Researcher: The target is Hfq, an RNA chaperone from Bacillus, and the binder is a nanobody, with both chains numbered sequentially.

Target sequence, possibly a single domain: MYYKLDFLLQYLDHKQMPCKFVMQGGKVVKGIVDGRDEYTIYVQTEEQTHCLFKGSIMDIIPAEKLQSK

Starting nanobody: QVQLQESGGGLVQAGGSLRLSCAASGRLYSFPQLGWYRQAPGKERELVATIRGSGRTKYADSVRGRFTIARDNAKNTVYLQMNSLNPEDTAVYYCNALRVRAAALEKYDYWGQGTQVTVSS

In silico complex, binder last:
């Protein structure tokens, strides 16, 4: 499971793709992936870097459709 | 509106060094990524180096160990130190700045007009 998430995160990081990160509790963080480790994702918003715990993320919605291949 | 101006290009002998500079003018934006690309005659534009607001860098394999990218966030300026130049580095070098409007989920690439780097043998 985390292999598939890690592949997505690598792609989003590489593309600097704007994304919505839907958090537990319904909060939404909007930014770009700029690094990750085993349990966390570093997301840059317009003003600062946020460290998001992977276990607290309910959904990741990229601004552009992903290639289906 | 962001405008990018490159400087520091020119003619240099193989083995030499050049330092490129790119200054962004306009509003005080926080650019998540600044970078350098190059285009040699008859080839597609290719990545040379990028540097993120965090300081994280990425280099094309062909320049790793010879080129160093750096940024001055206070001045919105990015630099490319190019050492051990060889004729294959000859190209027009373009500055790139990425802007992201996170609330709008939009990104914009800004490009300079380019500076010629020519490496003679």
């Amino acid at each position: 499971m985390y292999y598939k998430l890690d592949f997505l995160l690598q792609y989003l990081d590489h593309k600097q793709m704007p994304c919505k990160f839907v958090m537990q509790g319904g909060k939404v963080v909007k930014g770009i992936v700029d690094g990750r480790d085993e349990y966390t994702i570093y997301v840059q918003t317009e003003e600062q870097t946020h460290c998001l715990f992977k276990g607290s993320i309910m959904d990741i919605i990229p601004a552009e459709k992903l290639q289906s291949k | 509106q962001v405008q990018l101006q490159e400087s520091g290009g020119g003619l240099v002998q193989a083995g030499g060094s050049l330092r490129l500079s790119c200054a962004a003018s306009g509003r005080l934006y926080s650019f998540p990524q600044l970078g350098w690309y190059r285009q040699a005659p008859g080839k597609e534009r290719e990545l040379v180096a990028t540097i993120r607001g965090s300081g994280r860098t990425k280099y094309a394999d062909s320049v790793r160990g010879r080129f160093t990218i750096a940024r001055d966030n206070a001045k919105n300026t990015v630099y490319l130190q190019m050492n051990s130049l060889n004729p294959e580095d000859t190209a027009v070098y373009y500055c790139n700045a990425l802007r992201v409007r996170a609330a709008a989920l939009e990104k914009y690439d800004y490009w300079g007009q380019g500076t010629q780097v020519t490496v003679s043998s």

Where is the site?

Modeller: It spans the target's helical Asp13 to Lys15, the following loop and strand through Lys20, strand residues between Lys30 and Gly35, Gln44 to Glu46, and Ala63 and Glu64. Every structure and binding effect here is computed, and none is measured.

Researcher: The first candidate is P32L+R56Y, in CDR1 and CDR2. What do the original residues touch?

Modeller: The starting nanobody has no reliable placement on Hfq, so none of its residues has assignable contacts. This pair ranks worse and leaves the placement unresolved.

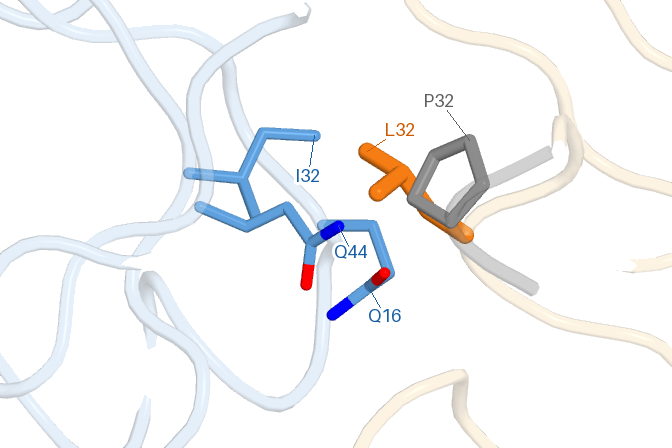
P32L near target Gln16, Ile32 and Gln44, with the old side chain gray, the new one orange and target residues blue. In every panel, a dashed line is a polar contact in that particular model; the text follows the consensus of the predictions, so the two can differ.

Researcher: What about R52V+L105Y, in CDR2 and CDR3?

Modeller: It is predicted to be harmful. Removing a charge and adding an aromatic ring gives no dependable binding mode.

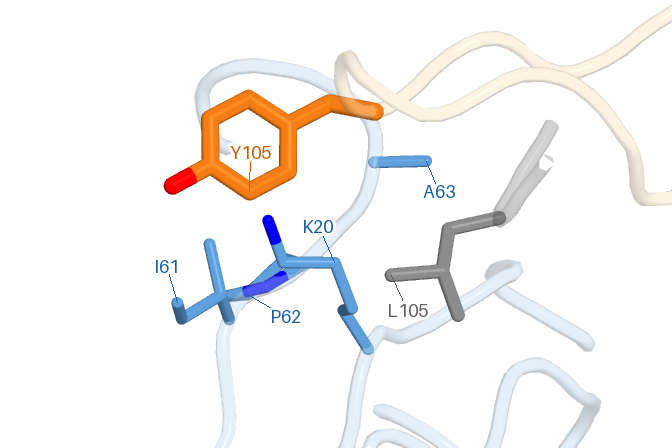
L105Y near target Lys20, Ile61 and Ala63, with the old binder overlaid on the new pose.

Researcher: A103S+L105I adds a hydroxyl to CDR3 and shifts a side-chain branch.

Modeller: That is computed to be unfavorable, and the nanobody's position stays uncertain.

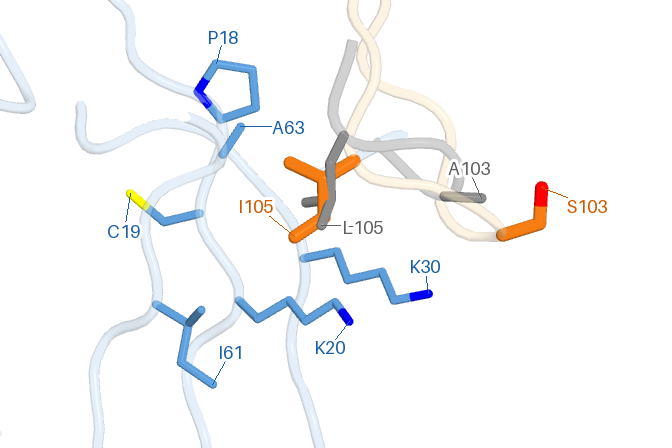
A103S+L105I near target Pro18, Lys20 and Lys30.

Researcher: And R52N+S54Y, both in CDR2?

Modeller: It ranks worse than the start. There are no trustworthy contacts to explain why.

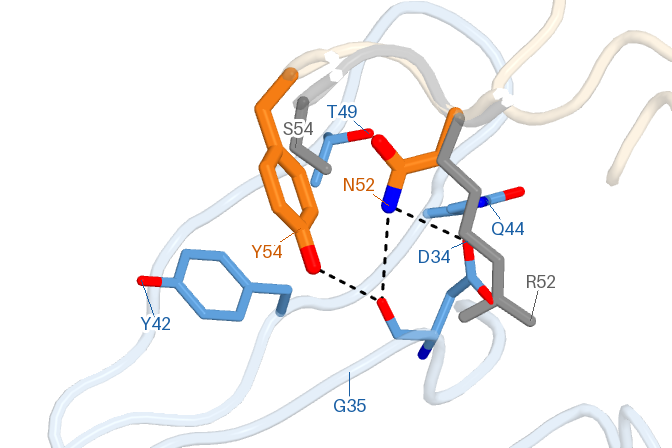
R52N+S54Y near target Asp34, Tyr42 and Gln44, with the old binder overlaid on the new pose.

Researcher: S54D+R56F makes CDR2 more negative and adds a ring.

Modeller: The pair is predicted to be harmful, again without a settled interface.

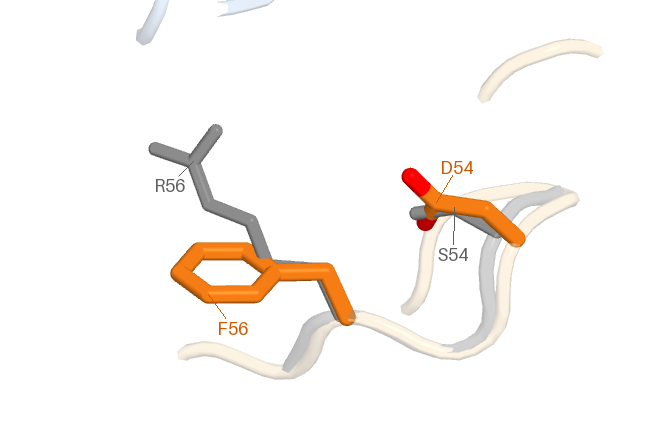
S54D+R56F, with the old binder overlaid on the new pose and no target residue close enough to draw.

Researcher: What about smaller residues there, S54G+R56N?

Modeller: This also ranks worse and remains unplaced. Every candidate lacking binder Arg56 has fallen behind so far, though each carries another substitution.

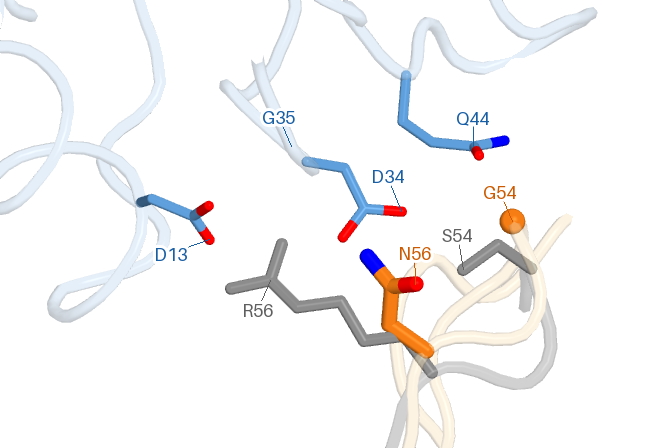
S54G+R56N near target Asp13, Asp34 and Gln44.

Researcher: R52G+G53E removes a positive charge from CDR2 and puts a negative one next door.

Modeller: It is computed to be unfavorable, with no credible docking to interpret.

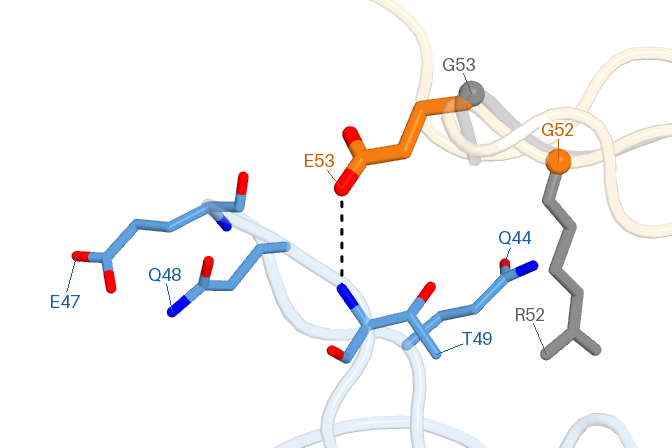
R52G+G53E near target Gln44, Glu47 and Thr49, with the old binder overlaid on the new pose.

Researcher: In CDR3, how does A102D+E106W fare?

Modeller: Worse than the start, in the ranking. Relocating the acid and adding tryptophan leaves the binding mode undefined.

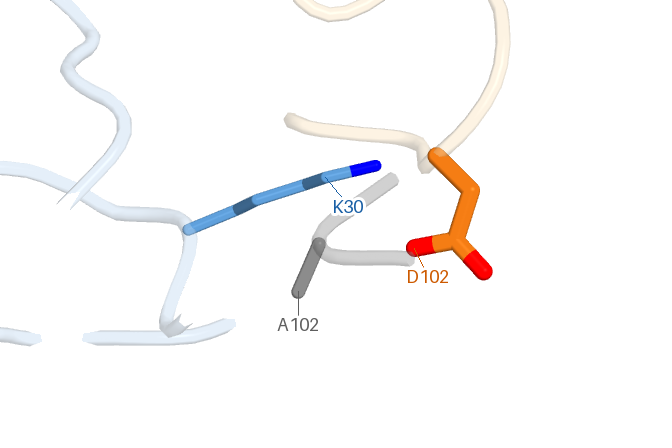
A102D near target Lys30, with the old binder overlaid on the new pose.

Researcher: Q33N+K107Y shortens a CDR1 amide and makes a CDR3 lysine aromatic.

Modeller: The combination is predicted to be harmful, and its contacts are too uncertain to offer a reason.

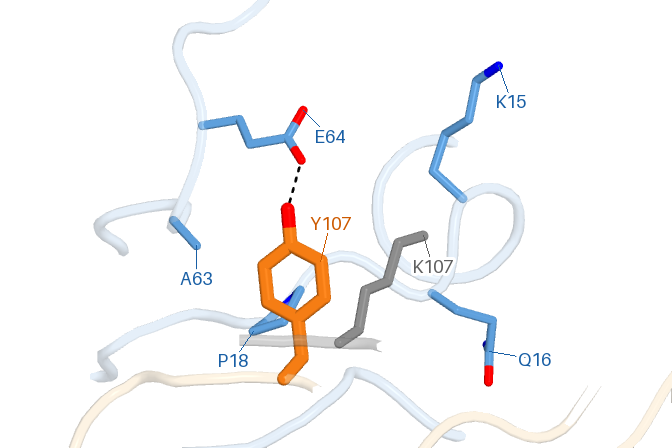
K107Y near target Lys15, Pro18 and Glu64.

Researcher: Q33Y+V100I adds bulk to CDR1 and CDR3.

Modeller: It ranks worse, with no firm placement. The start remains the running best.

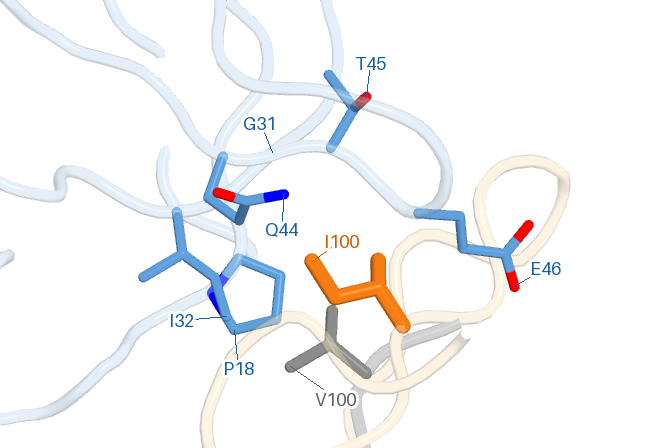
V100I near target Pro18, Ile32 and Gln44.

Researcher: A102I+K107R enlarges two CDR3 residues, neither with known contacts.

Modeller: This ranks far better and becomes the running best, with a defined interface. Binder Ile102 rests against target Lys30, Gly31, Ile32, Thr45 and Glu46. Binder Arg107 hydrogen-bonds to the backbone of target Lys15 and lies against Met17, Pro18 and Glu64. Isoleucine plausibly covers surface that alanine cannot reach, while arginine offers a broad, flat group rich in hydrogen-bond donors. This comparison cannot divide the credit between them.

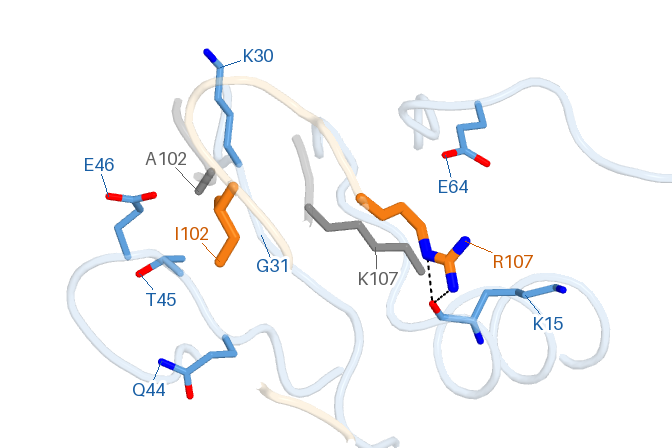
A102I+K107R near target Lys15, Lys30, Gly31, Thr45, Glu46 and Glu64.

Researcher: On that background, what does R52T+L105E replace?

Modeller: Binder Arg52 forms salt bridges with target Asp13 and Asp34, hydrogen-bonds to the Asp13 backbone, and leans on Asp13 and Gln16. Binder Leu105 sits on target Pro18, Cys19, Lys20 and Lys30. The pair is predicted to be very harmful, and the defined placement disappears. Glutamate might seem suited to the lysines, but leucine probably uses their hydrocarbon stems and the proline ring. Losing the arginine could also contribute.

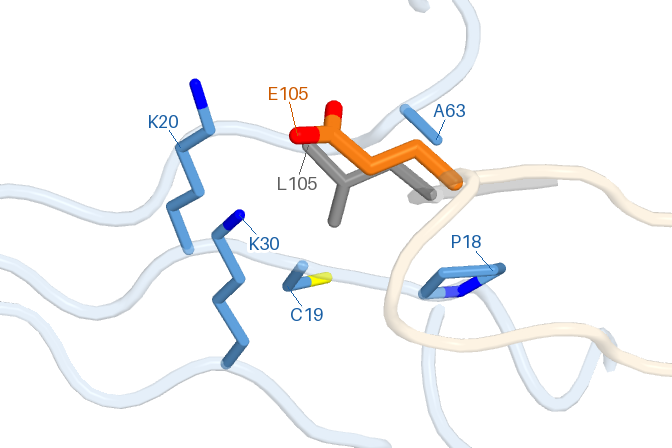
L105E near target Pro18, Cys19, Lys20 and Lys30.

Researcher: What about P32A+G53S, in CDR1 and CDR2?

Modeller: Binder Pro32 only grazes target Gln16, and binder Gly53 has no consistent partner. The pair is computed to be favorable and is carried forward. Neither new residue holds a lasting contact, and packing is lost between binder Lys58 and target His14, and between binder Ile102 and target Gly31. The contacts do not explain the gain, though exchanging proline and glycine could alter loop shape.

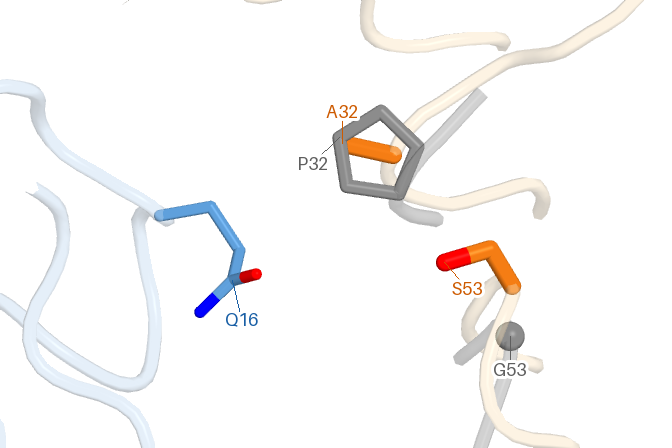
P32A+G53S near target Gln16.

Researcher: Next is R99D+I102A, in CDR3.

Modeller: Binder Arg99 makes no regular contact, while Ile102 lies against target Lys30, Ile32, Thr45 and Glu46. The candidate ranks worse. Binder Asp99 finds no partner, and Ala102 has just packing on target Gly31 and a backbone hydrogen bond to Glu46. Binder Leu105 also leaves target Lys30, while binder Arg107 is no longer close to the like charge of target Lys15. Reduced packing is a likely cause, although the charge reversal may matter too.

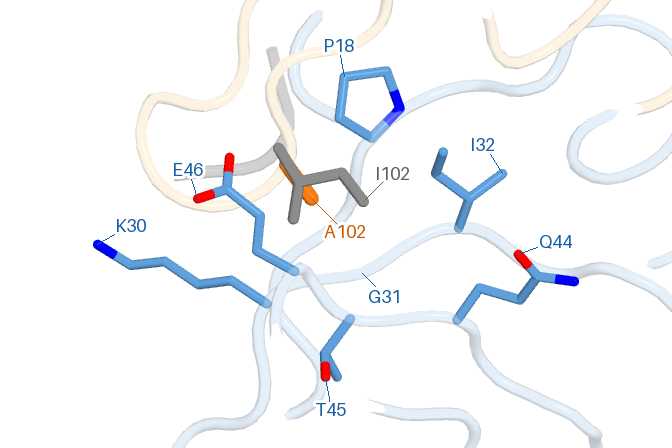
I102A near target Lys30, Gly31, Ile32, Thr45 and Glu46.

Researcher: And I102A+L105S?

Modeller: Binder Ile102 has those same partners, and Leu105 covers target Pro18, Cys19, Lys20 and Lys30. Shrinking both is computed to be strongly unfavorable, and the pose becomes unreliable. Since the previous candidate keeps a pose with Ala102, this suggests that Leu105 provides important nonpolar support.

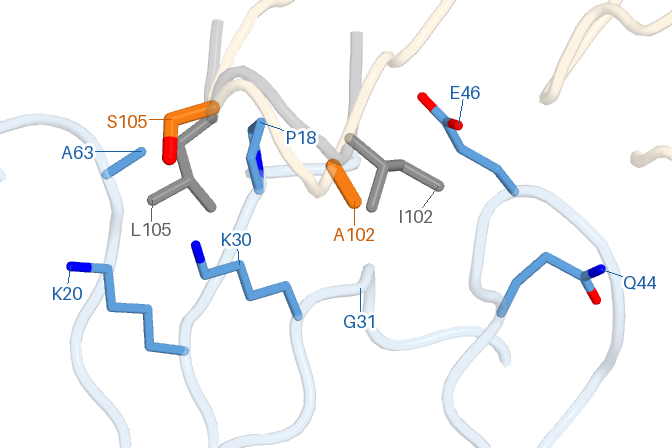
I102A+L105S near target Pro18, Lys20, Lys30 and Glu46.

Researcher: V100N+I102F makes one CDR3 position polar and another aromatic.

Modeller: Binder Val100 nestles against target Pro18 and Ile32, and binder Ile102 also touches that isoleucine, along with Lys30, Thr45 and Glu46. The candidate ranks far worse and loses its clear placement. An amide may suit the nonpolar patch poorly, or the ring may be too bulky. Either could be responsible.

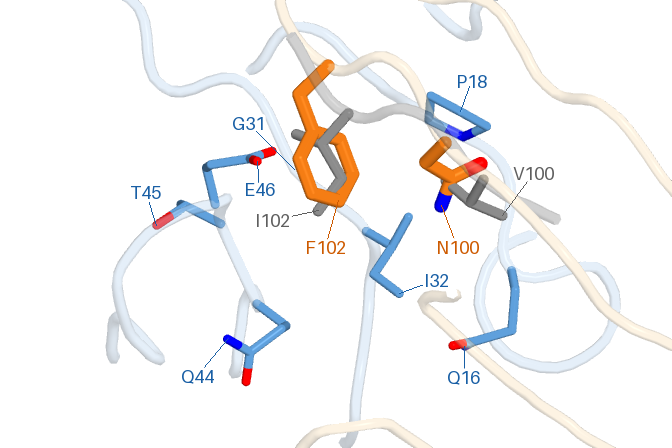
V100N+I102F near target Pro18, Ile32, Thr45 and Glu46.

Researcher: How about R52N+D109E, in CDR2 and CDR3?

Modeller: Binder Arg52 engages target Asp13, Gln16 and Asp34, including the salt bridges, while binder Asp109 has no stable contact. The pair is predicted to be helpful and becomes the running best. Binder Asn52 hydrogen-bonds to target Asp34, and Glu109 stays unengaged. Binder Ala32, Gln33 and Val100 gain packing on target Gln16, although binder Lys58 loses a hydrogen bond to target His14.

The shorter side chain may let its neighbors close around Gln16, but its effect is not isolated. R52N ranks worse alongside S54Y in the starting nanobody, so context probably matters.

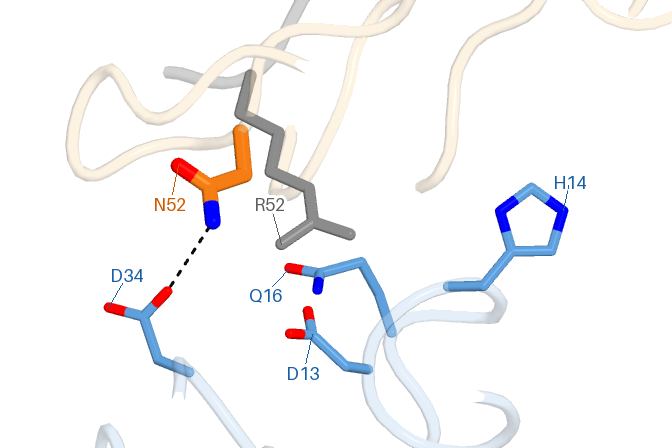
R52N near target Asp13, His14, Gln16 and Asp34.

Researcher: What happens with R56P+R107D?

Modeller: Binder Arg56, in CDR2, forms salt bridges with target Asp13 and Asp34. Binder Arg107, in CDR3, forms one with target Glu64, hydrogen-bonds to the Lys15 backbone despite the nearby positive charge, and presses against Lys15, Met17, Pro18 and Glu64. Replacing both is predicted to be severely harmful, leaving no dependable pose. The likely reasons are the lost charge pairing and an aspartate facing Glu64. Proline may also distort CDR2.

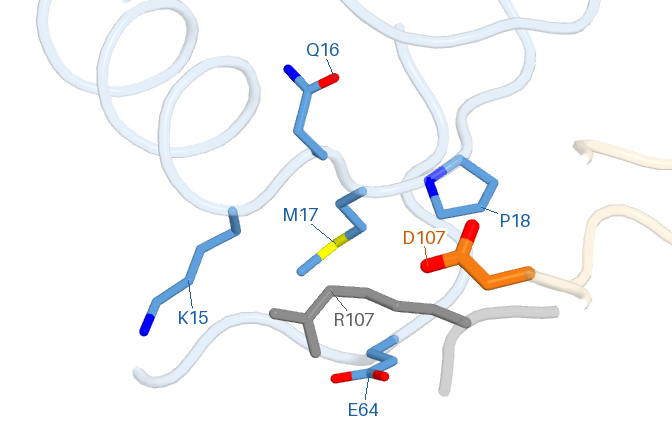
R107D near target Lys15, Met17, Pro18 and Glu64.

Researcher: And Y29S+T57I, in CDR1 and CDR2?

Modeller: Neither original residue consistently reaches Hfq. The pair is predicted to be harmless, ranking about level, and the running best is unchanged. The new residues also stay out of contact, which fits the neutral result.

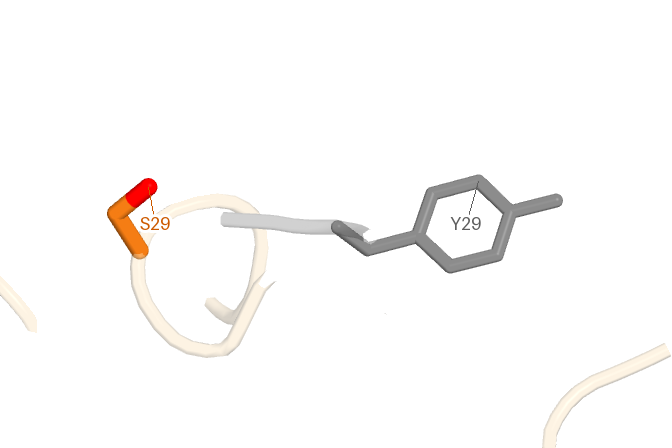
Y29S, with the old binder overlaid on the new pose and no target residue close enough to draw.

Researcher: Which design is best overall?

Modeller: The one carrying P32A+R52N+G53S+A102I+K107R+D109E. It ranks far better than the start, and its predicted interface is moderately confident.

Its sequence is: QVQLQESGGGLVQAGGSLRLSCAASGRLYSFAQLGWYRQAPGKERELVATINSSGRTKYADSVRGRFTIARDNAKNTVYLQMNSLNPEDTAVYYCNALRVRIAALERYEYWGQGTQVTVSS

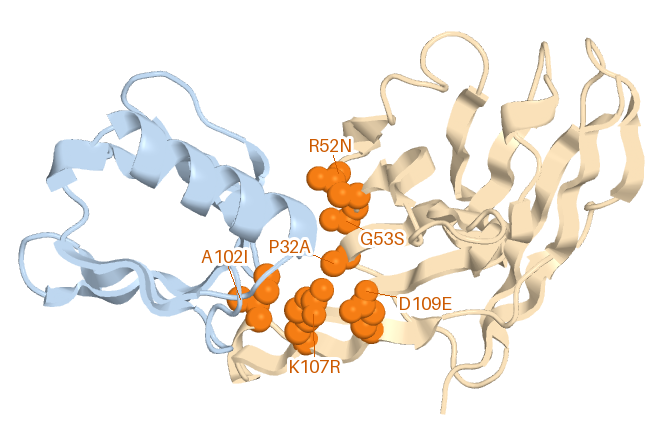
The whole final complex, with the target pale blue, the binder pale orange and side chains that differ from the start as orange spheres.

Researcher: What does this target want from a binder?

Modeller: The predictions favor medium-sized aliphatic side chains in CDR3. Binder Val100 meets target Gln16, Pro18 and Ile32; Ile102 covers target Lys30 to Ile32, Thr45 and Glu46; and Leu105 covers target Pro18 to Lys20 and Lys30. Between them, the backbone of binder Ala103 hydrogen-bonds to target Lys30 and Glu46.

Around that core, they favor arginines facing acids: binder Arg56 with target Asp13 and Asp34, and binder Arg107 with target Glu64 and the Lys15 backbone. At binder position 52, a neutral hydrogen-bond donor to target Asp34 appears sufficient. Binder Ala32, Gln33 and Leu98 gather on target Gln16, with Gln33 also bonding to the backbone of target His14.

The predictions argue against polar residues at binder positions 100 and 105, alanine or phenylalanine at 102, and removing the arginines at 56 and 107. Because the substitutions all come in pairs, these preferences remain inferences.